# Variants of a helical minibinder against EspC

The target is the excreted virulence factor EspC (type VII ESX diderm) from Glycomyces, or possibly one domain of it: MVVKIETDSIREGAQQLDAATEMVQGLFDQFKSSVEGLSDSFGGDMIGSLLDLAHQCCMEAIIECITTNIEDLGDYANSLRQIADDHDANDSEIERIFQRILAELGK

The starting design is an 81-residue minibinder: SRIREQIREYEEILAELEAALKIAEDPKRRRLIEAHMGFTKGTIEVLKKAEKAEIEERIAIARAAEEVVDNYLESLEAVFN

Predicted complex (target, then binder):
Amino acid sequence: MVVKIETDSIREGAQQLDAATEMVQGLFDQFKSSVEGLSDSFGGDMIGSLLDLAHQCCMEAIIECITTNIEDLGDYANSLRQIADDHDANDSEIERIFQRILAELGK
Amino acid sequence: SRIREQIREYEEILAELEAALKIAEDPKRRRLIEAHMGFTKGTIEVLKKAEKAEIEERIAIARAAEEVVDNYLESLEAVFN
């Protein structure tokens, strides 16, 4: 009996992680474009400067957090692909061993 | 850690925004300050999640950050439109 492991499902999960990564990056790129120049509208006084500081600091923190998490998810997706590849190789080796045992028994 | 230092810095920004809200009289200016307070609060919550995240939580963190940005964009749109 051959035990089939769901390596196709693992690879599909890695693809979904890649797609999510691209979607989030695209949303942040569109957001950055949409808010470009908006700090001119916050006012030139002390409160406007505070609003600009909060905007720039929070944008940088969010982008860095998302980029770091996306890179980690990409590394995880690559690890999942490697596990699936290693499992496929092991299944092929188990099959070869099985065929050799059967040949030995036929003697 | 660097994340904890960032959280403290953003808590200080939040306190300054709260002080600015107390003295701002213009309704449009007050709504801008409130939008930035919301963004800063959401950013702090995302950073707290990132500090403690295991692998399964990382997708949830990305979605939480997207929600924070969407809420900020909605708040800004309401002010300028």

The site is mostly helical, with nonpolar target residues such as F31, I47, L50, C58, I62 and L73 alongside polar H55, N69 and D72. A target loop adds D45, and three binder helices lie against this surface. All structures and changes in binding described here are computational predictions, and none has been checked by experiment. Each mutant is made from, and compared with, the best design so far, called the working design.

## 1. E66L

What happens when leucine replaces E66 in the binder's third helix?

E66L is expected to enhance affinity. The glutamate rests against target L27 alone, whereas leucine also reaches V24, F28, F31 and I66. This hydrophobic patch probably suits a hydrocarbon side chain better than a carboxylate, which is costly to remove from water. E66L enters the working design.

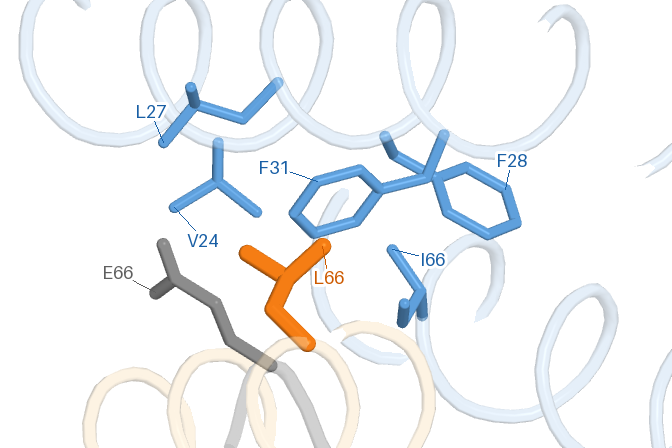
E66L, with the old side chain in gray, the new one in orange, and target V24, L27, F28, F31 and I66 in blue. Dashes in these pictures mark polar contacts in a single prediction; the text goes by what most predictions agree on, which may be fewer bonds.

## 2. I33S

How does serine fare in place of I33 in the binder's second helix?

I33S underperforms in silico. Isoleucine lies against target I47, while serine loses that contact and only grazes L51. A small polar group presumably leaves this nonpolar spot poorly covered.

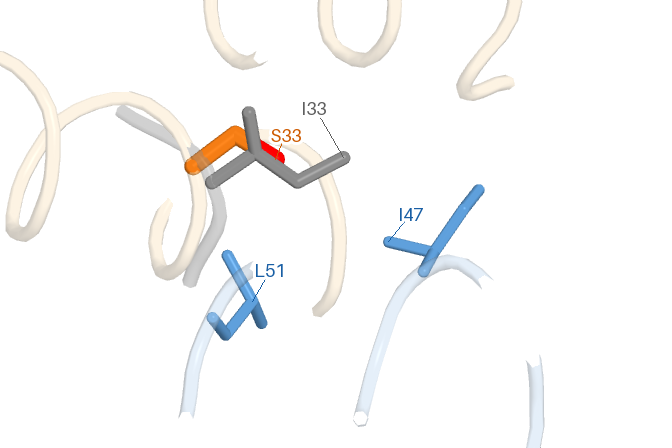
I33S beside target I47 and L51.

## 3. R58P

What does proline do at R58, in the binder's third helix?

R58P is predicted to be harmless but no better, so arginine stays. Its hydrogen bond to target N69 and salt bridge with D72 disappear, while proline sits against N69, D72, L73 and Y76. Several contacts shift elsewhere too. The polar bonds may be worth little, or the new packing may offset their loss.

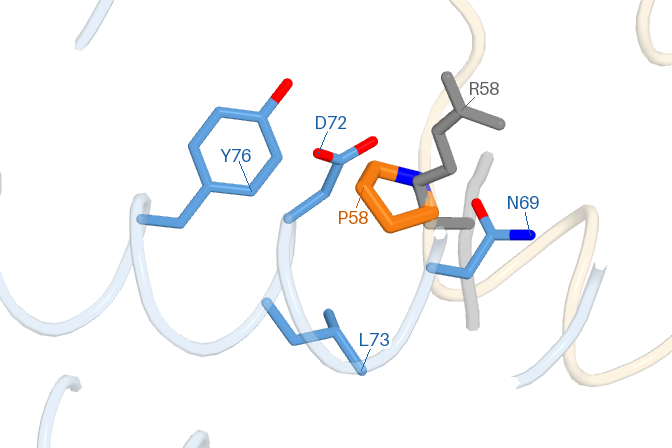
R58P with target N69, D72, L73 and Y76.

## 4. I61K

What if I61, also in the binder's third helix, becomes lysine?

The I61K mutant is far less likely to bind, by the model. Isoleucine only brushes target C65 and N69, and the mutant cannot be placed reliably on the target, so contacts do not explain the size of the drop. A long, charged side chain may be hard to accommodate here.

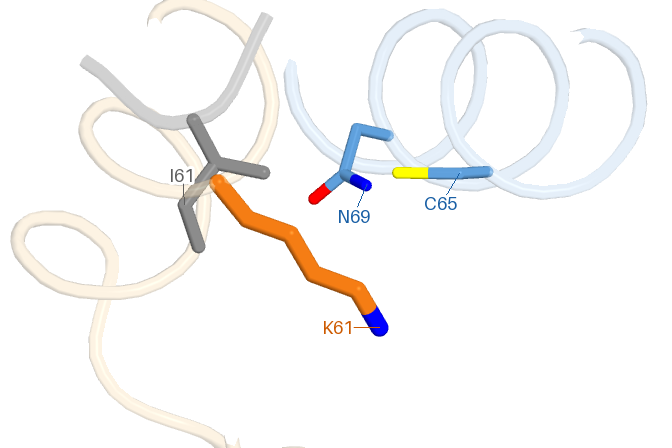
I61K near target C65 and N69.

## 5. R29L

How does leucine compare with R29 in the binder's second helix?

R29L is expected to reduce affinity. Arginine forms a salt bridge with target D45, hydrogen-bonds to the backbone of F42 and leans on I47. Leucine keeps only the I47 contact, which suggests that the polar bonds around this target loop are useful.

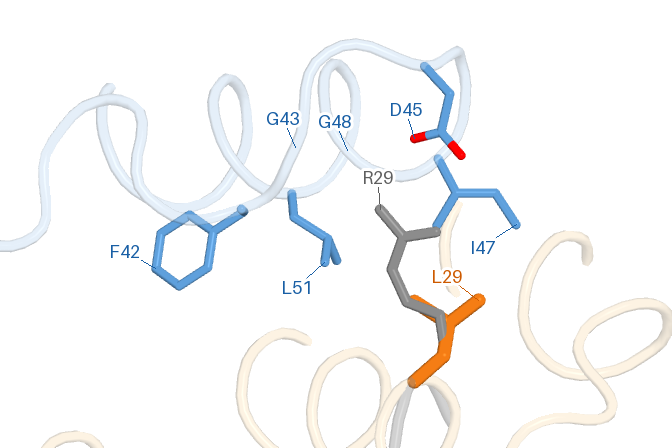
R29L among target residues including F42, D45 and I47.

## 6. L32D

What follows from putting aspartate at L32 in the binder's second helix?

L32D is predicted to be harmful. Both side chains touch target L51, and binder F80 even gains a contact with target F42, so the contacts alone do not account for this. A likely cost is holding a negative charge against a hydrophobic surface.

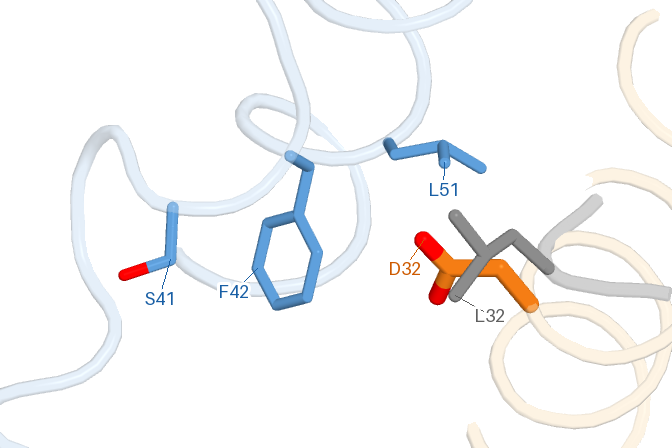
L32D next to target S41, F42 and L51.

## 7. H36Q

How does the design respond to glutamine at H36 in the binder's second helix?

H36Q leaves predicted affinity about the same and is not carried forward. Histidine contacts target F42, L51 and H55 and hydrogen-bonds to the L51 backbone. Glutamine contacts target L51, A54 and H55 and bonds to the H55 backbone instead. Either residue seems able to combine packing with a backbone hydrogen bond.

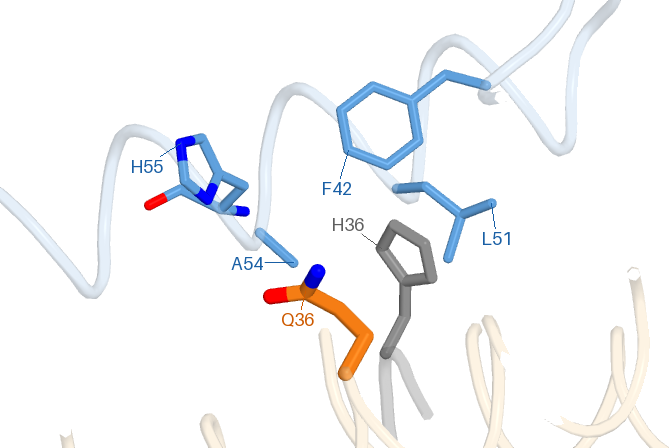
H36Q with target F42, L51, A54 and H55.

## 8. I59L

What comes of exchanging I59 for leucine in the binder's third helix?

The I59L mutant is expected to be a much stronger binder. Isoleucine meets target L17, L73 and L105, whereas leucine meets A20 and L73. A salt bridge between binder R2 and target E64 is also lost, so the contacts offer no clear reason for the gain. Leucine branches farther from the backbone and generally favors helices more, which may improve the fit. The working design is now E66L+I59L.

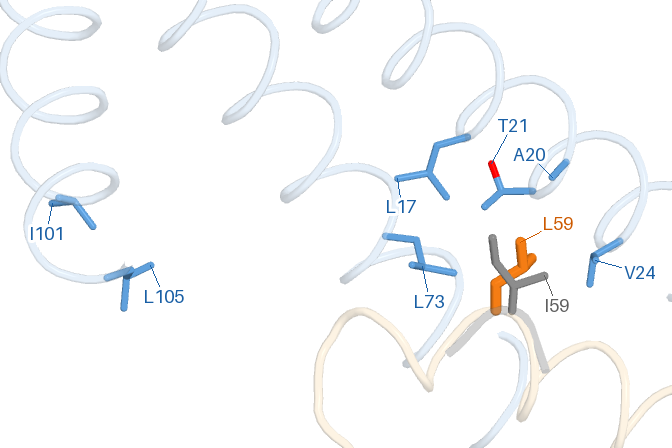
I59L among target residues including L17, A20, L73 and L105.

## 9. L73F

What is the effect of phenylalanine at L73 in the binder's third helix?

In silico, L73F underperforms the working design. Leucine lies against target F31, S34 and V35, and the ring keeps F31 and V35 but loses S34. Farther along the helix, binder L66 loses target L27, and binder L59 trades target A20 for E104 and L105. The extra bulk may be nudging the helix out of place.

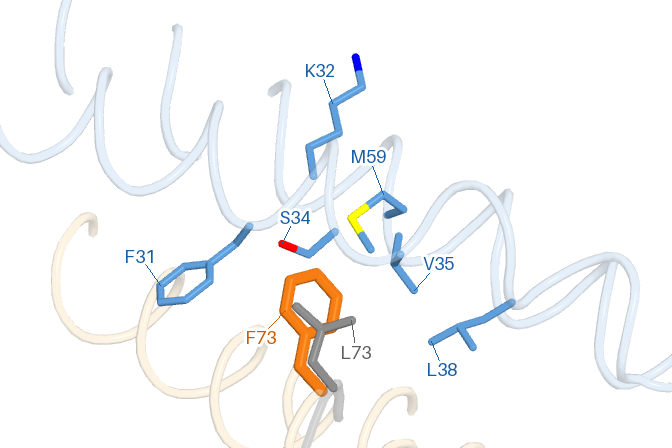
Binder L73F facing target residues including F31, S34 and V35.

## 10. L17K

What if lysine replaces L17 in the binder's first helix?

L17K is predicted to be very harmful. Leucine rests on target L50, and the mutant yields no dependable model of the complex. Putting a charge into a leucine-to-leucine contact plausibly disrupts this part of the interface.

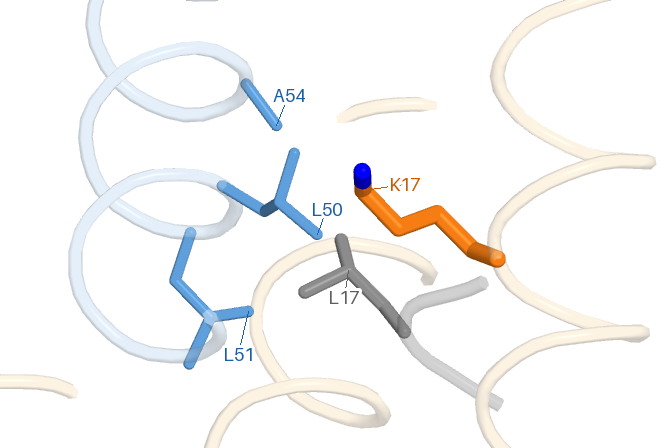
Binder L17K near target L50, L51 and A54.

## 11. L66E

With I59L in place, what happens when binder L66 returns to glutamate?

L66E is expected to reduce affinity sharply. Leucine spans target V24, L27, F28, F31 and I66, while glutamate retains only L27. Nearby binder residues V69, D70 and L73 also lose contacts. Together with the opposite mutation, this points to a preference for a hydrophobic side chain here.

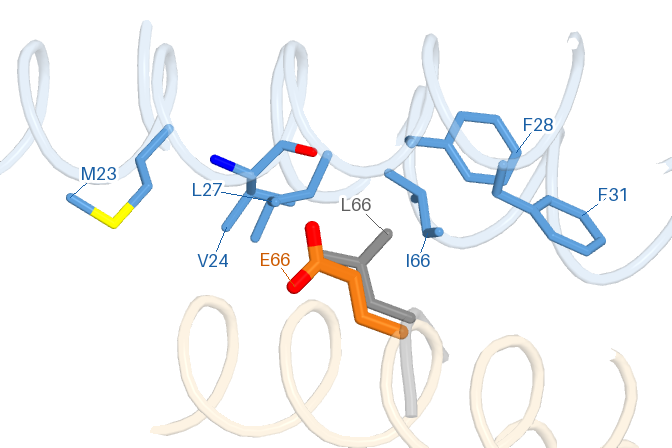
L66E with target M23, V24, L27, F28, F31 and I66.

## 12. F80L

How does leucine fare at F80, near the end of the binder's third helix?

F80L outperforms the working design in silico. Phenylalanine touches target S41, while leucine touches both L38 and S41, and binder L76 gains a contact with target F42. The smaller, more flexible side chain may let the helix end settle against these nonpolar residues. The working design becomes E66L+I59L+F80L.

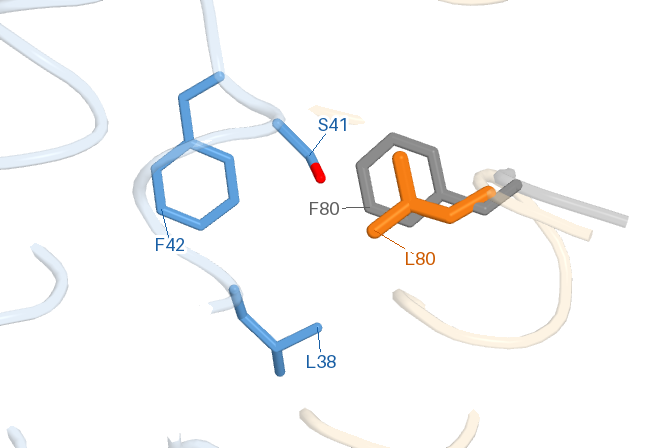
F80L beside target L38, S41 and F42.

## 13. T43E

What does glutamate do in place of T43 in the binder's second helix?

By the model, T43E makes the design much less likely to bind. Threonine sits against target C58, and no trustworthy bound arrangement emerges for the mutant. Glutamate is longer and charged, and either property could be a poor match for this largely nonpolar stretch.

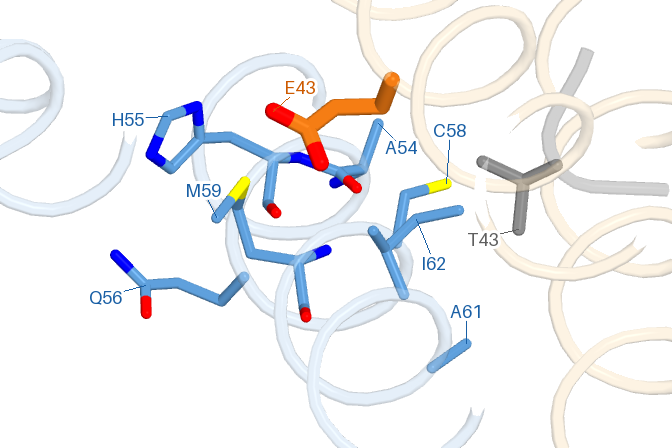
T43E laid onto the earlier design's pose, with target residues including C58, M59, A61 and I62.

## 14. F39A

What happens when F39 in the binder's second helix becomes alanine?

The F39A mutant is expected to be a far weaker binder. The ring covers target C58, M59 and I62, whereas alanine scarcely reaches C58 and M59. Other contacts come and go, including a new one between binder Y72 and target M59, but they apparently cannot replace the ring's hydrophobic surface.

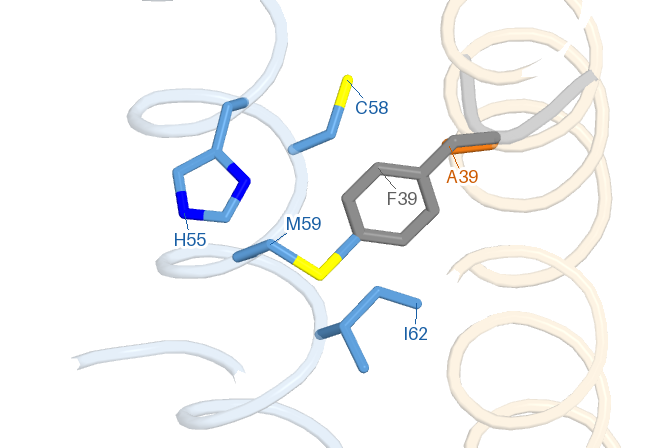
F39A with target H55, C58, M59 and I62.

## 15. E16P

How does proline compare with E16 in the binder's first helix?

E16P performs about the same in silico, and glutamate stays. Both residues touch target L50. Elsewhere, binder E56 gains a salt bridge with target R100, and binder I13 loses target L53. Proline usually strains a helix, so this tolerance should not be assumed at other positions.

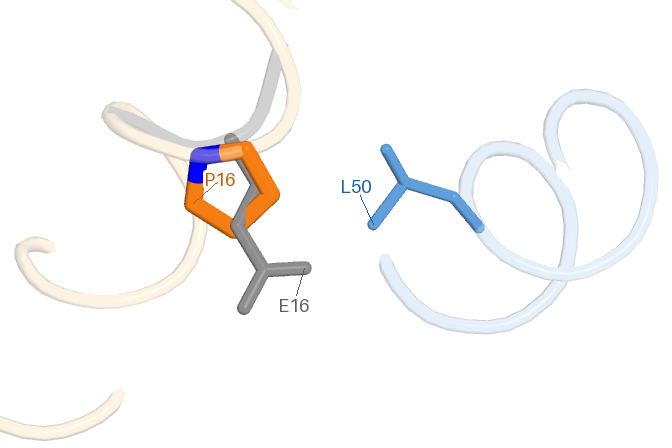
E16P beside target L50.

## 16. R63M

What if methionine takes the place of R63 in the binder's third helix?

R63M is predicted to be neutral and is not adopted. Arginine only skims target A20 and V24, and methionine only skims V24. With so little contact, the choice between them probably matters little to the interface.

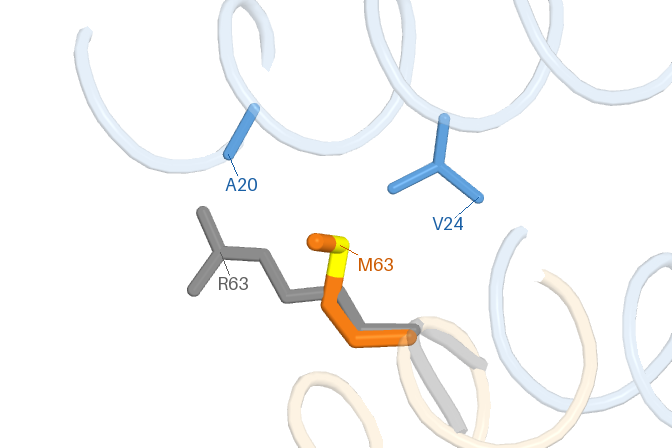
R63M near target A20 and V24.

## 17. R58W

What does tryptophan do at R58 in the binder's third helix?

R58W is expected to reduce affinity. Tryptophan still lies against target N69, D72 and L73 but lacks arginine's hydrogen bond and salt bridge, and binder I55 loses target D72 and L73. Because proline gives up the same polar bonds without a predicted penalty, the likelier cause is the bulky ring disturbing its neighbor's packing.

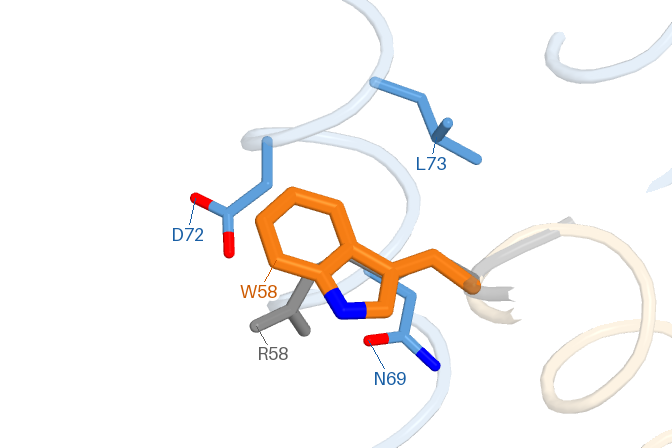
R58W with target N69, D72 and L73.

## The resulting design

The best design overall carries E66L+I59L+F80L and is expected to be a far stronger binder than the start: SRIREQIREYEEILAELEAALKIAEDPKRRRLIEAHMGFTKGTIEVLKKAEKAEIEERLAIARAALEVVDNYLESLEAVLN

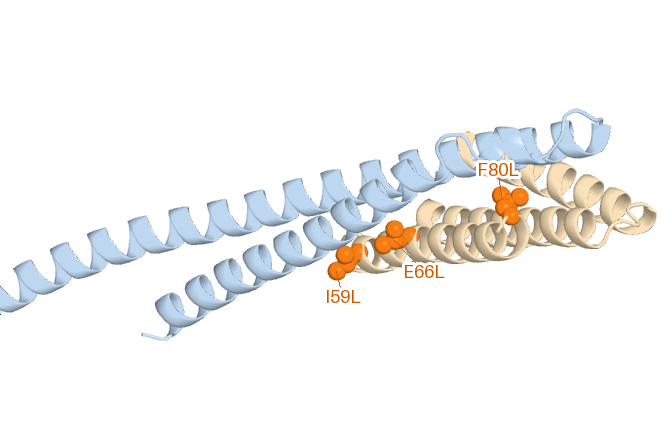
The whole final complex, with the target in pale blue, the binder in pale orange and the side chains that differ from the start as orange spheres.

## What does this target want from a binder?

The predictions favor hydrophobic side chains of suitable shape along the target's helices. On the binder's third helix, that means leucine at 59 against target A20 and L73, at 66 against the target patch from V24 to F31, at 73 against target F31 and V35, and at 80 against target L38. On the other helices, they favor a large nonpolar residue such as F39 over target C58, M59 and I62, compact T43 against target C58, and aliphatic L17, L32 and I33 against target L50, L51 and I47.

Among polar residues, the predictions favor arginine at binder position 29, paired with target D45, and accept histidine or glutamine at binder position 36. Binder positions 16 and 63 tolerate the replacements tried, and 58 takes arginine or proline.

They disfavor lysine at binder positions 17 and 61, acidic residues at 32, 43 and 66, small side chains at 33 and 39, and bulky aromatic rings at 58, 73 and 80.